Biochemist: The target is an acyl carrier protein from Kitasatospora: MSDRTAVATAPQTTEQIRGWLLDRVAHYLGRPSADLAGHLPLSGYGRESVYTFALCADIERVLRVPVHPTVIWNIDTVDGLAAYLGFRSARR

The starting design is a minibinder of 68 residues: MKKTMSEEDRELQRRFRRARARFLEALREYREAGASGSPEVREKFERALEEFVEAFDEFEPVMVRLLA

The two are predicted to dock like this:
């Protein structure tokens, strides 16, 4: 019997993490991901304080990387977070 | 005054701020270059990312303490 289910959809590469992060932020904002750009500040979309903790929880649950909100506040873009998280997850 | 930064904390903050700026700039250049970018752009980005993570690891406990 072959593997019935691949490990679902946990992003592994920096580019996969980037796409996943855009999807998560779009979900929290209630906006299509096409409205977001990975280089633009997350703080510029508004409602940052509402979703920052939820994003940290999703990151830890899905990527297995503990993240305090200070990470998000100091990097402030999806592109930067993806690079950071790709580095962290590869170093486990 | 009870939650002020020591001189060591201030040095960590300066290193962090410089490393963050270099990382974000190198990342911007790396993404703008895309697949056609030179190995030098990628290597600069990789070094800047590593230096940022090191500086952030040292400074993050200070940030958390000051926010508490």
């Amino acid at each position: 019997m072959s593997d019935r289910t691949a490990v679902a959809t946990a992003p592994q590469t920096t580019e996969q993490i980037r796409g996943w992060l855009l999807d998560r932020v779009a979900h929290y904002l209630g906006r299509p991901s096409a409205d977001l750009a990975g280089h633009l500040p997350l703080s510029g979309y508004g409602r940052e304080s509402v979703y920052t903790f939820a994003l940290c929880a999703d990151i830890e649950r899905v990527l297995r990387v503990p993240v305090h909100p200070t990470v998000i506040w100091n990097i402030d873009t999806v592109d930067g977070l993806a690079a950071y998280l790709g580095f962290r997850s590869a170093r486990r | 005054m009870k939650k002020t930064m020591s001189e060591e904390d201030r040095e960590l903050q300066r290193r962090f701020r410089r490393a963050r700026a270099r990382f974000l700039e190198a990342l911007r250049e790396y993404r703008e270059a895309g697949a056609s970018g030179s190995p030098e752009v990628r290597e600069k980005f990789e070094r800047a990312l590593e230096e940022f993570v090191e500086a952030f690891d040292e400074f993050e406990p200070v940030m958390v303490r000051l926010l508490a």

Where do they meet?

Structural biologist: Two binder helices cover a mostly helical site. On binder helix 1, F16 and R20 meet the target's N74, F23 covers its G80 and A83, and L27 and R31 reach its D79. Helix 2 lays hydrophobic side chains along the target's V71, I75, A83, Y84 and F87, makes polar contacts with its R88 and T70, and extends to its loop residue H68. These structures and all effects on binding are computed, so they are presumably sensible estimates, but none is a measurement.

Biochemist: Each trial alters the best design so far, the template. What does V53Q/D57N do?

Structural biologist: Predicted affinity decreases sharply. On binder helix 2, V53 rests against the target's Y84 and F87, while D57 forms a salt bridge with its R88. The variant cannot be placed reliably. Putting a polar amide against aromatic rings and removing a charge could both contribute.

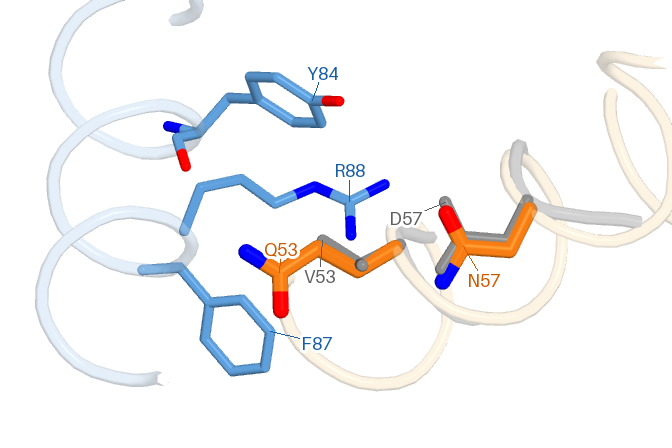
V53Q/D57N laid onto the template's pose, with old side chains gray, new ones orange, and target residues Y84, F87 and R88 blue. These views use one predicted model apiece and draw its polar contacts as dashes; the discussion ignores those that don't recur across predictions.

Biochemist: What about F45L/D57H?

Structural biologist: Again there is a large decrease in predicted affinity, with no dependable binding mode. Leucine shrinks the helix 2 side chain touching the target's A83, and histidine cannot offer the target's R88 a negative charge. The two effects cannot be separated here.

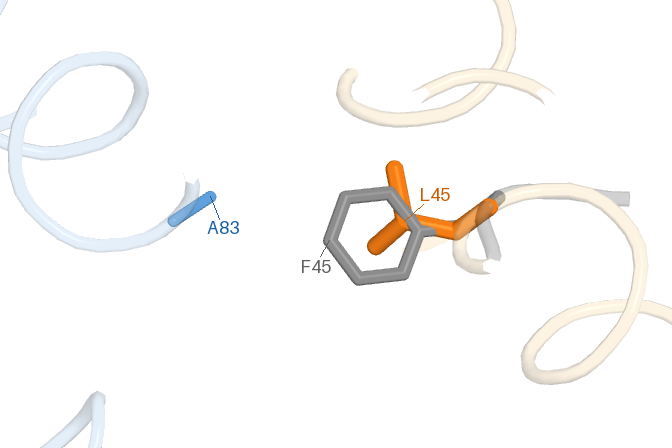
F45L laid onto the template's pose, beside target residue A83.

Biochemist: And R31K/V53F?

Structural biologist: Predicted affinity falls steeply. The binder's R31 makes salt bridges with the target's E15 and D79, despite lying near its positive R18. Lysine keeps the charge but lacks arginine's broad hydrogen-bonding head, and phenylalanine may crowd the target's Y84 and F87. Both are inferences, since the variant's position is uncertain.

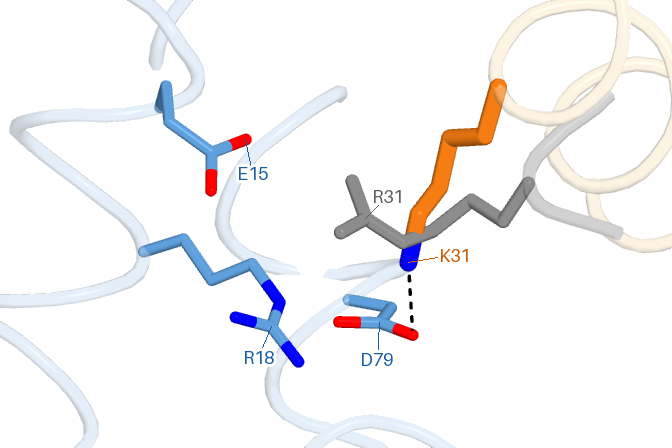
R31K with target residues E15, R18 and D79.

Biochemist: How does V64I fare?

Structural biologist: Predicted affinity increases greatly, and this becomes the template. Near the end of binder helix 2, valine and isoleucine both lie against the target's H68. The partner is unchanged, so the extra carbon may simply fit more snugly against the histidine ring.

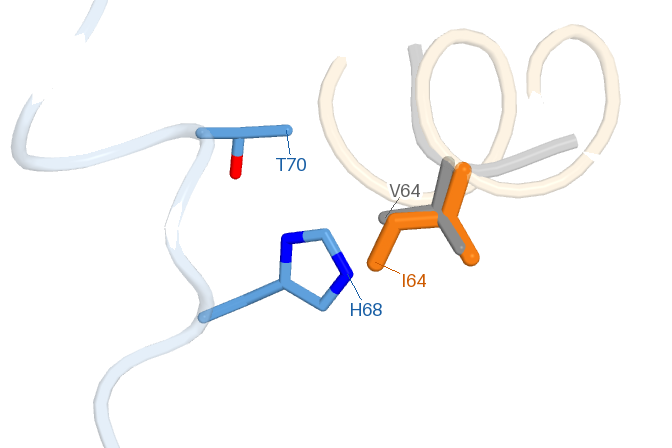
V64I with target residues H68 and T70.

Biochemist: What happens with V53A?

Structural biologist: Predicted affinity is essentially unchanged, so the template keeps valine. Alanine still touches the target's F87 and loses its Y84, but gains a backbone hydrogen bond to its R88. Meanwhile the binder's F52 picks up the contact with Y84. These gains may offset the smaller side chain.

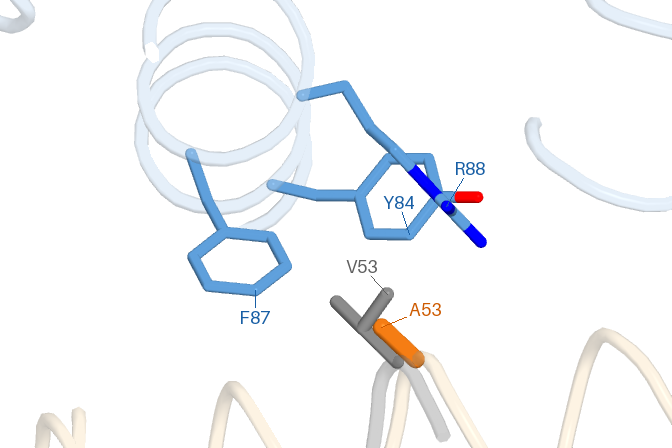
V53A with target residues Y84, F87 and R88.

Biochemist: And with R31E/F56D?

Structural biologist: The pair greatly decreases predicted affinity and leaves no trustworthy complex. Glutamate puts a negative charge where arginine paired with the target's acidic E15 and D79. Aspartate replaces the helix 2 ring that covers the target's T70 and V71. Charge repulsion and lost hydrophobic contact are both plausible causes.

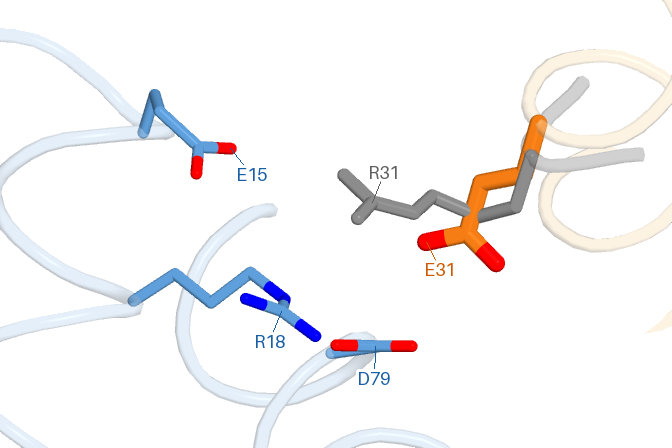
R31E with target residues E15, R18 and D79.

Biochemist: What comes of F52E/V53F?

Structural biologist: A large drop in predicted affinity. In the template, F52 sits against the target's I75, and neighbouring V53 against its Y84 and F87. The new contacts are unclear, but burying glutamate beside isoleucine is generally costly, and the added ring at 53 may not fit.

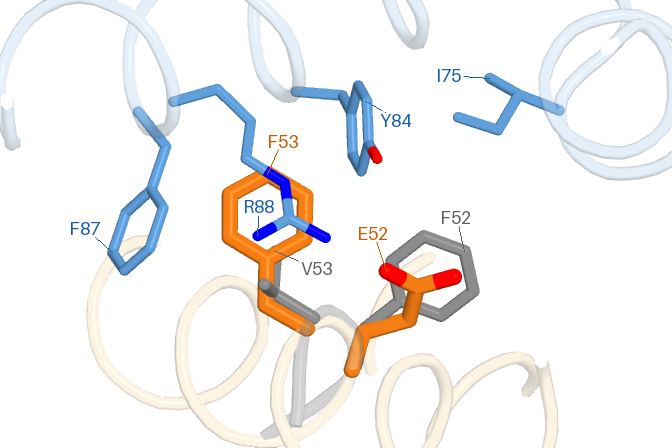
F52E/V53F laid onto the template's pose, with target residues I75, Y84, F87 and R88.

Biochemist: How about L49V/D57W?

Structural biologist: Predicted affinity decreases strongly, and the binder finds no convincing placement. Its L49, on helix 2, normally reaches the target's A83 and F87, which the shorter valine may struggle to do. Tryptophan also swaps the charged partner of the target's R88 for a bulky neutral ring.

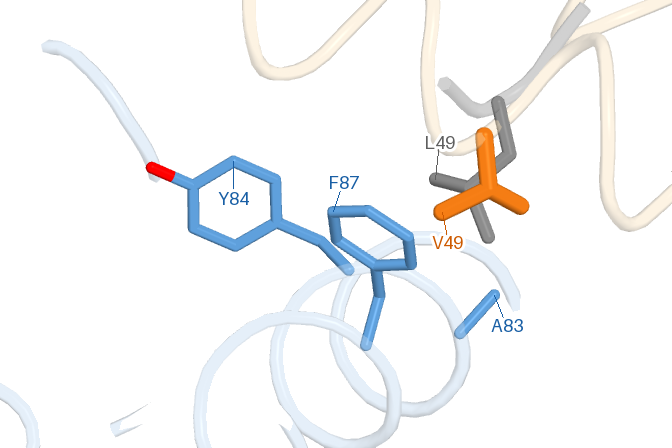
L49V with target residues A83, Y84 and F87.

Biochemist: What does D57N/E60R give?

Structural biologist: Much lower predicted affinity. The template's D57 pairs with the target's R88, and its E60 hydrogen bonds to the target's T70. Removing both acids and adding arginine makes this stretch of helix 2 more positive, which may suit the approach to R88 poorly. There is no reliable structure to confirm that.

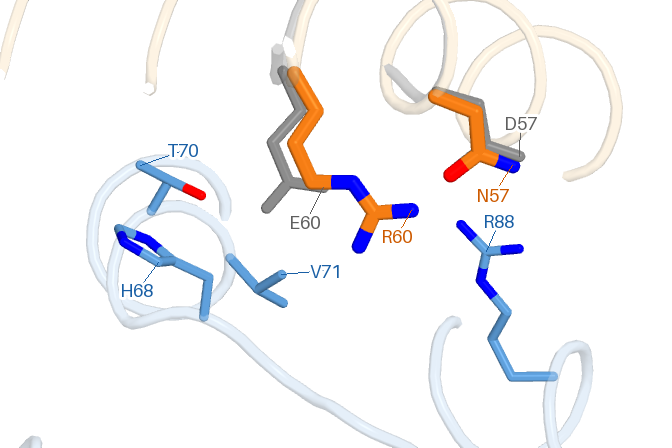
D57N/E60R laid onto the template's pose, with target residues H68, T70, V71 and R88.

Biochemist: And R31F/E60Y?

Structural biologist: Here too predicted affinity decreases sharply, with the binding mode unresolved. Phenylalanine cannot replace arginine's salt bridges to the target's E15 and D79. Tyrosine can hydrogen bond, but its ring may hold the hydroxyl in an unsuitable place for the target's T70.

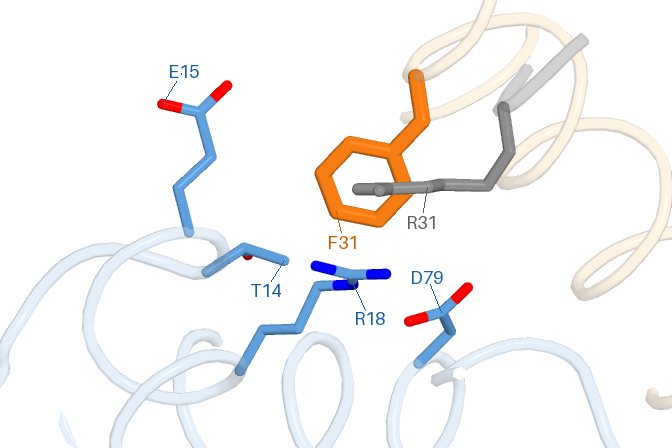
R31F with target residues T14, E15, R18 and D79.

Biochemist: What about R31K/E60S, at the same positions?

Structural biologist: Predicted affinity drops a long way, and this time the contacts can be read. The binder's K31 loses the salt bridges to the target's E15 and D79 yet stays near its like-charged R18. The short S60 makes no lasting contact, giving up the hydrogen bond to the target's T70. Positive charge alone seems insufficient at 31, though either loss could explain the outcome.

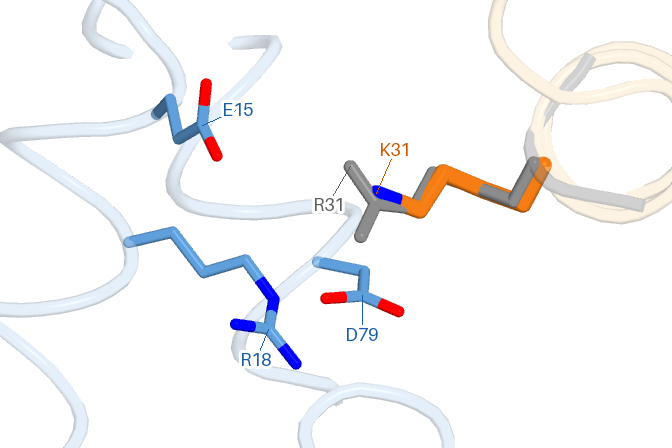
R31K with target residues E15, R18 and D79.

Biochemist: What does F56L do on its own?

Structural biologist: It decreases predicted affinity greatly, and the complex becomes uncertain. The binder's F56 lies over the target's T70 and V71. Leucine is also hydrophobic, so this surface probably needs the size or flat shape of the ring. With just one substitution, the loss belongs to this position.

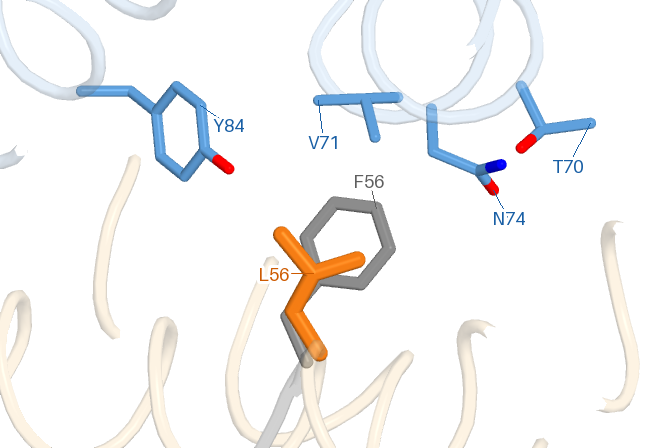
F56L with target residues T70, V71, N74 and Y84.

Biochemist: And L49K/E50V?

Structural biologist: Predicted affinity is far lower, with no credible placement. The binder's L49 and E50 both lean on the target's F87, and L49 also meets its A83. Lysine brings a charge to that nonpolar patch, while valine is shorter than glutamate and less favorable in a helix. Either could be responsible.

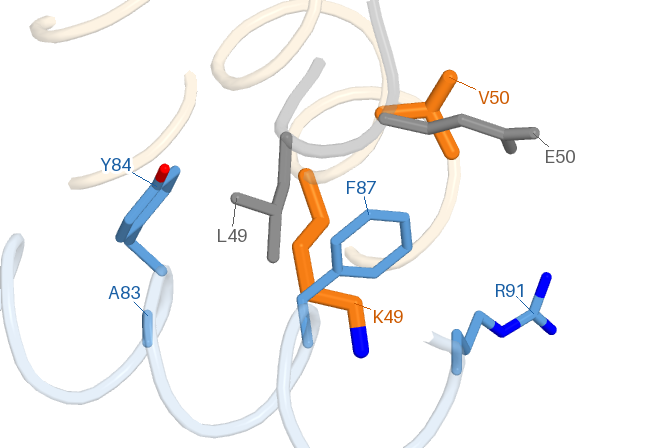
L49K/E50V with target residues A83, Y84, F87 and R91.

Biochemist: How does K2N/E54D turn out?

Structural biologist: Predicted affinity increases, and both substitutions join V64I in the template. Binder position 2 is in a loop and 54 is on helix 2. Neither touches the target consistently, before or after, so the contacts do not explain this gain.

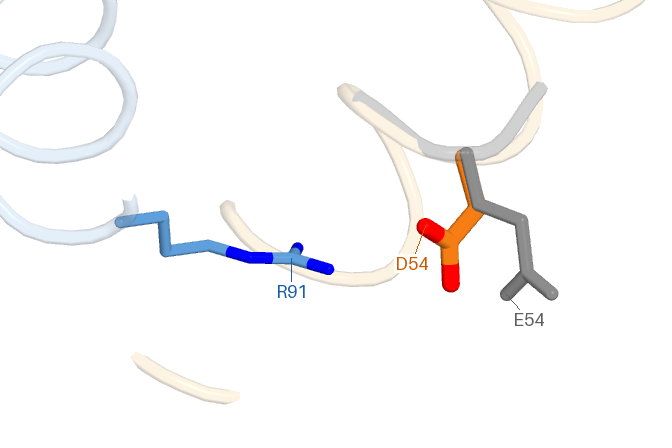
E54D with target residue R91.

Biochemist: What about F45H/E60Q?

Structural biologist: This pair increases predicted affinity and is carried forward. Histidine only grazes the target's A83, where phenylalanine rested against it. Glutamine keeps the hydrogen bond to the target's T70, having glutamate's reach without its charge, and a threonine hydroxyl needs no charged partner. The binder's M63 also gains contact with the target's N74. Neither substitution can take the credit alone.

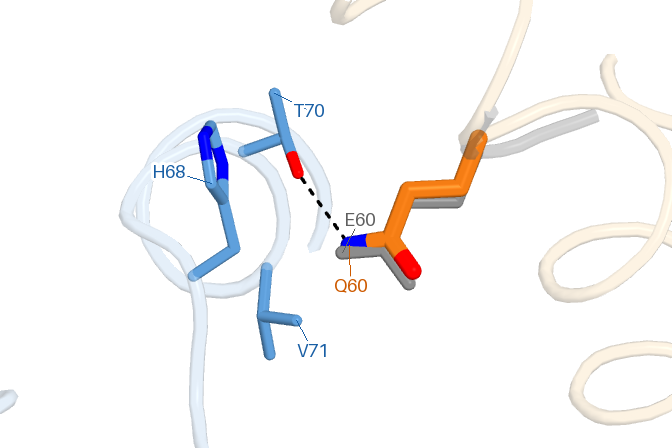
E60Q with target residues H68, T70 and V71.

Biochemist: And Q60I/M63F?

Structural biologist: There is a steep decrease in predicted affinity. Isoleucine still touches the target's T70 but cannot hydrogen bond to it. Further along helix 2, phenylalanine keeps methionine's contact with T70 and trades the target's N74 for its W73. The binder's R20 gains contact with N74 and a hydrogen bond to the backbone of the target's I75, apparently without making up the difference. The lost bond at 60 or the rigid ring at 63 may be the cause.

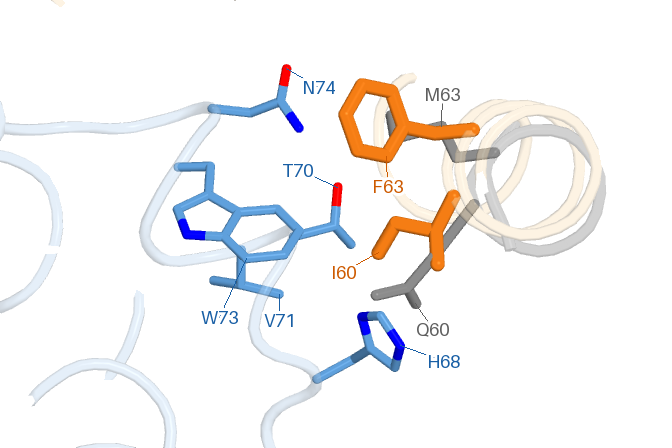
Q60I/M63F with target residues H68, T70, V71, W73 and N74.

Biochemist: What does A19T do?

Structural biologist: Predicted affinity holds about level, and the template stays as it is. Neither residue at this helix 1 position has a persistent contact with the target. The binder's F56 exchanges the target's T70 for its I75, with no evident net effect.

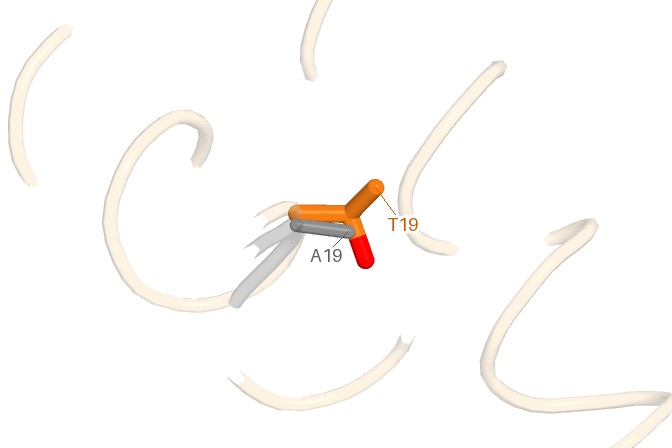
A19T, with no target residue close enough to be drawn.

Biochemist: Which design is best overall?

Structural biologist: The one carrying K2N/F45H/E54D/E60Q/V64I, which has a confidently modelled interface and much higher predicted affinity than the start. Its sequence is: MNKTMSEEDRELQRRFRRARARFLEALREYREAGASGSPEVREKHERALEEFVDAFDEFQPVMIRLLA

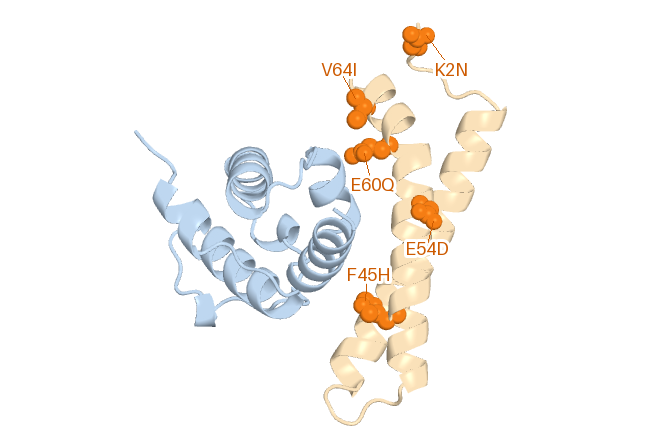
The final complex, with the target pale blue, the binder pale orange, and side chains that differ from the start as orange spheres.

Biochemist: So what does this target want from a binder?

Structural biologist: The predictions favor a hydrophobic helical face with well-placed polar partners. The clearest evidence is for phenylalanine over leucine at binder position 56, against the target's T70 and V71, and isoleucine over valine at 64, against its H68. The binder's L49, F52 and a small residue at 53, valine or alanine, cover the target's I75, A83, Y84 and F87. The binder's F16, R20, F23, L27 and L67 also line the interface, but their preferences are untested.

Among polar contacts, the predictions favor arginine at 31 for the target's E15 and D79, aspartate at 57 for its R88, and glutamine or glutamate at 60 for its T70. That advice is less certain because it rests on paired substitutions. With the same caution, they argue against removing those salt bridges, even by using lysine at 31, against losing the hydrogen bond at 60, and against placing charges at 49, 52 or 56 or a bulky residue at 53.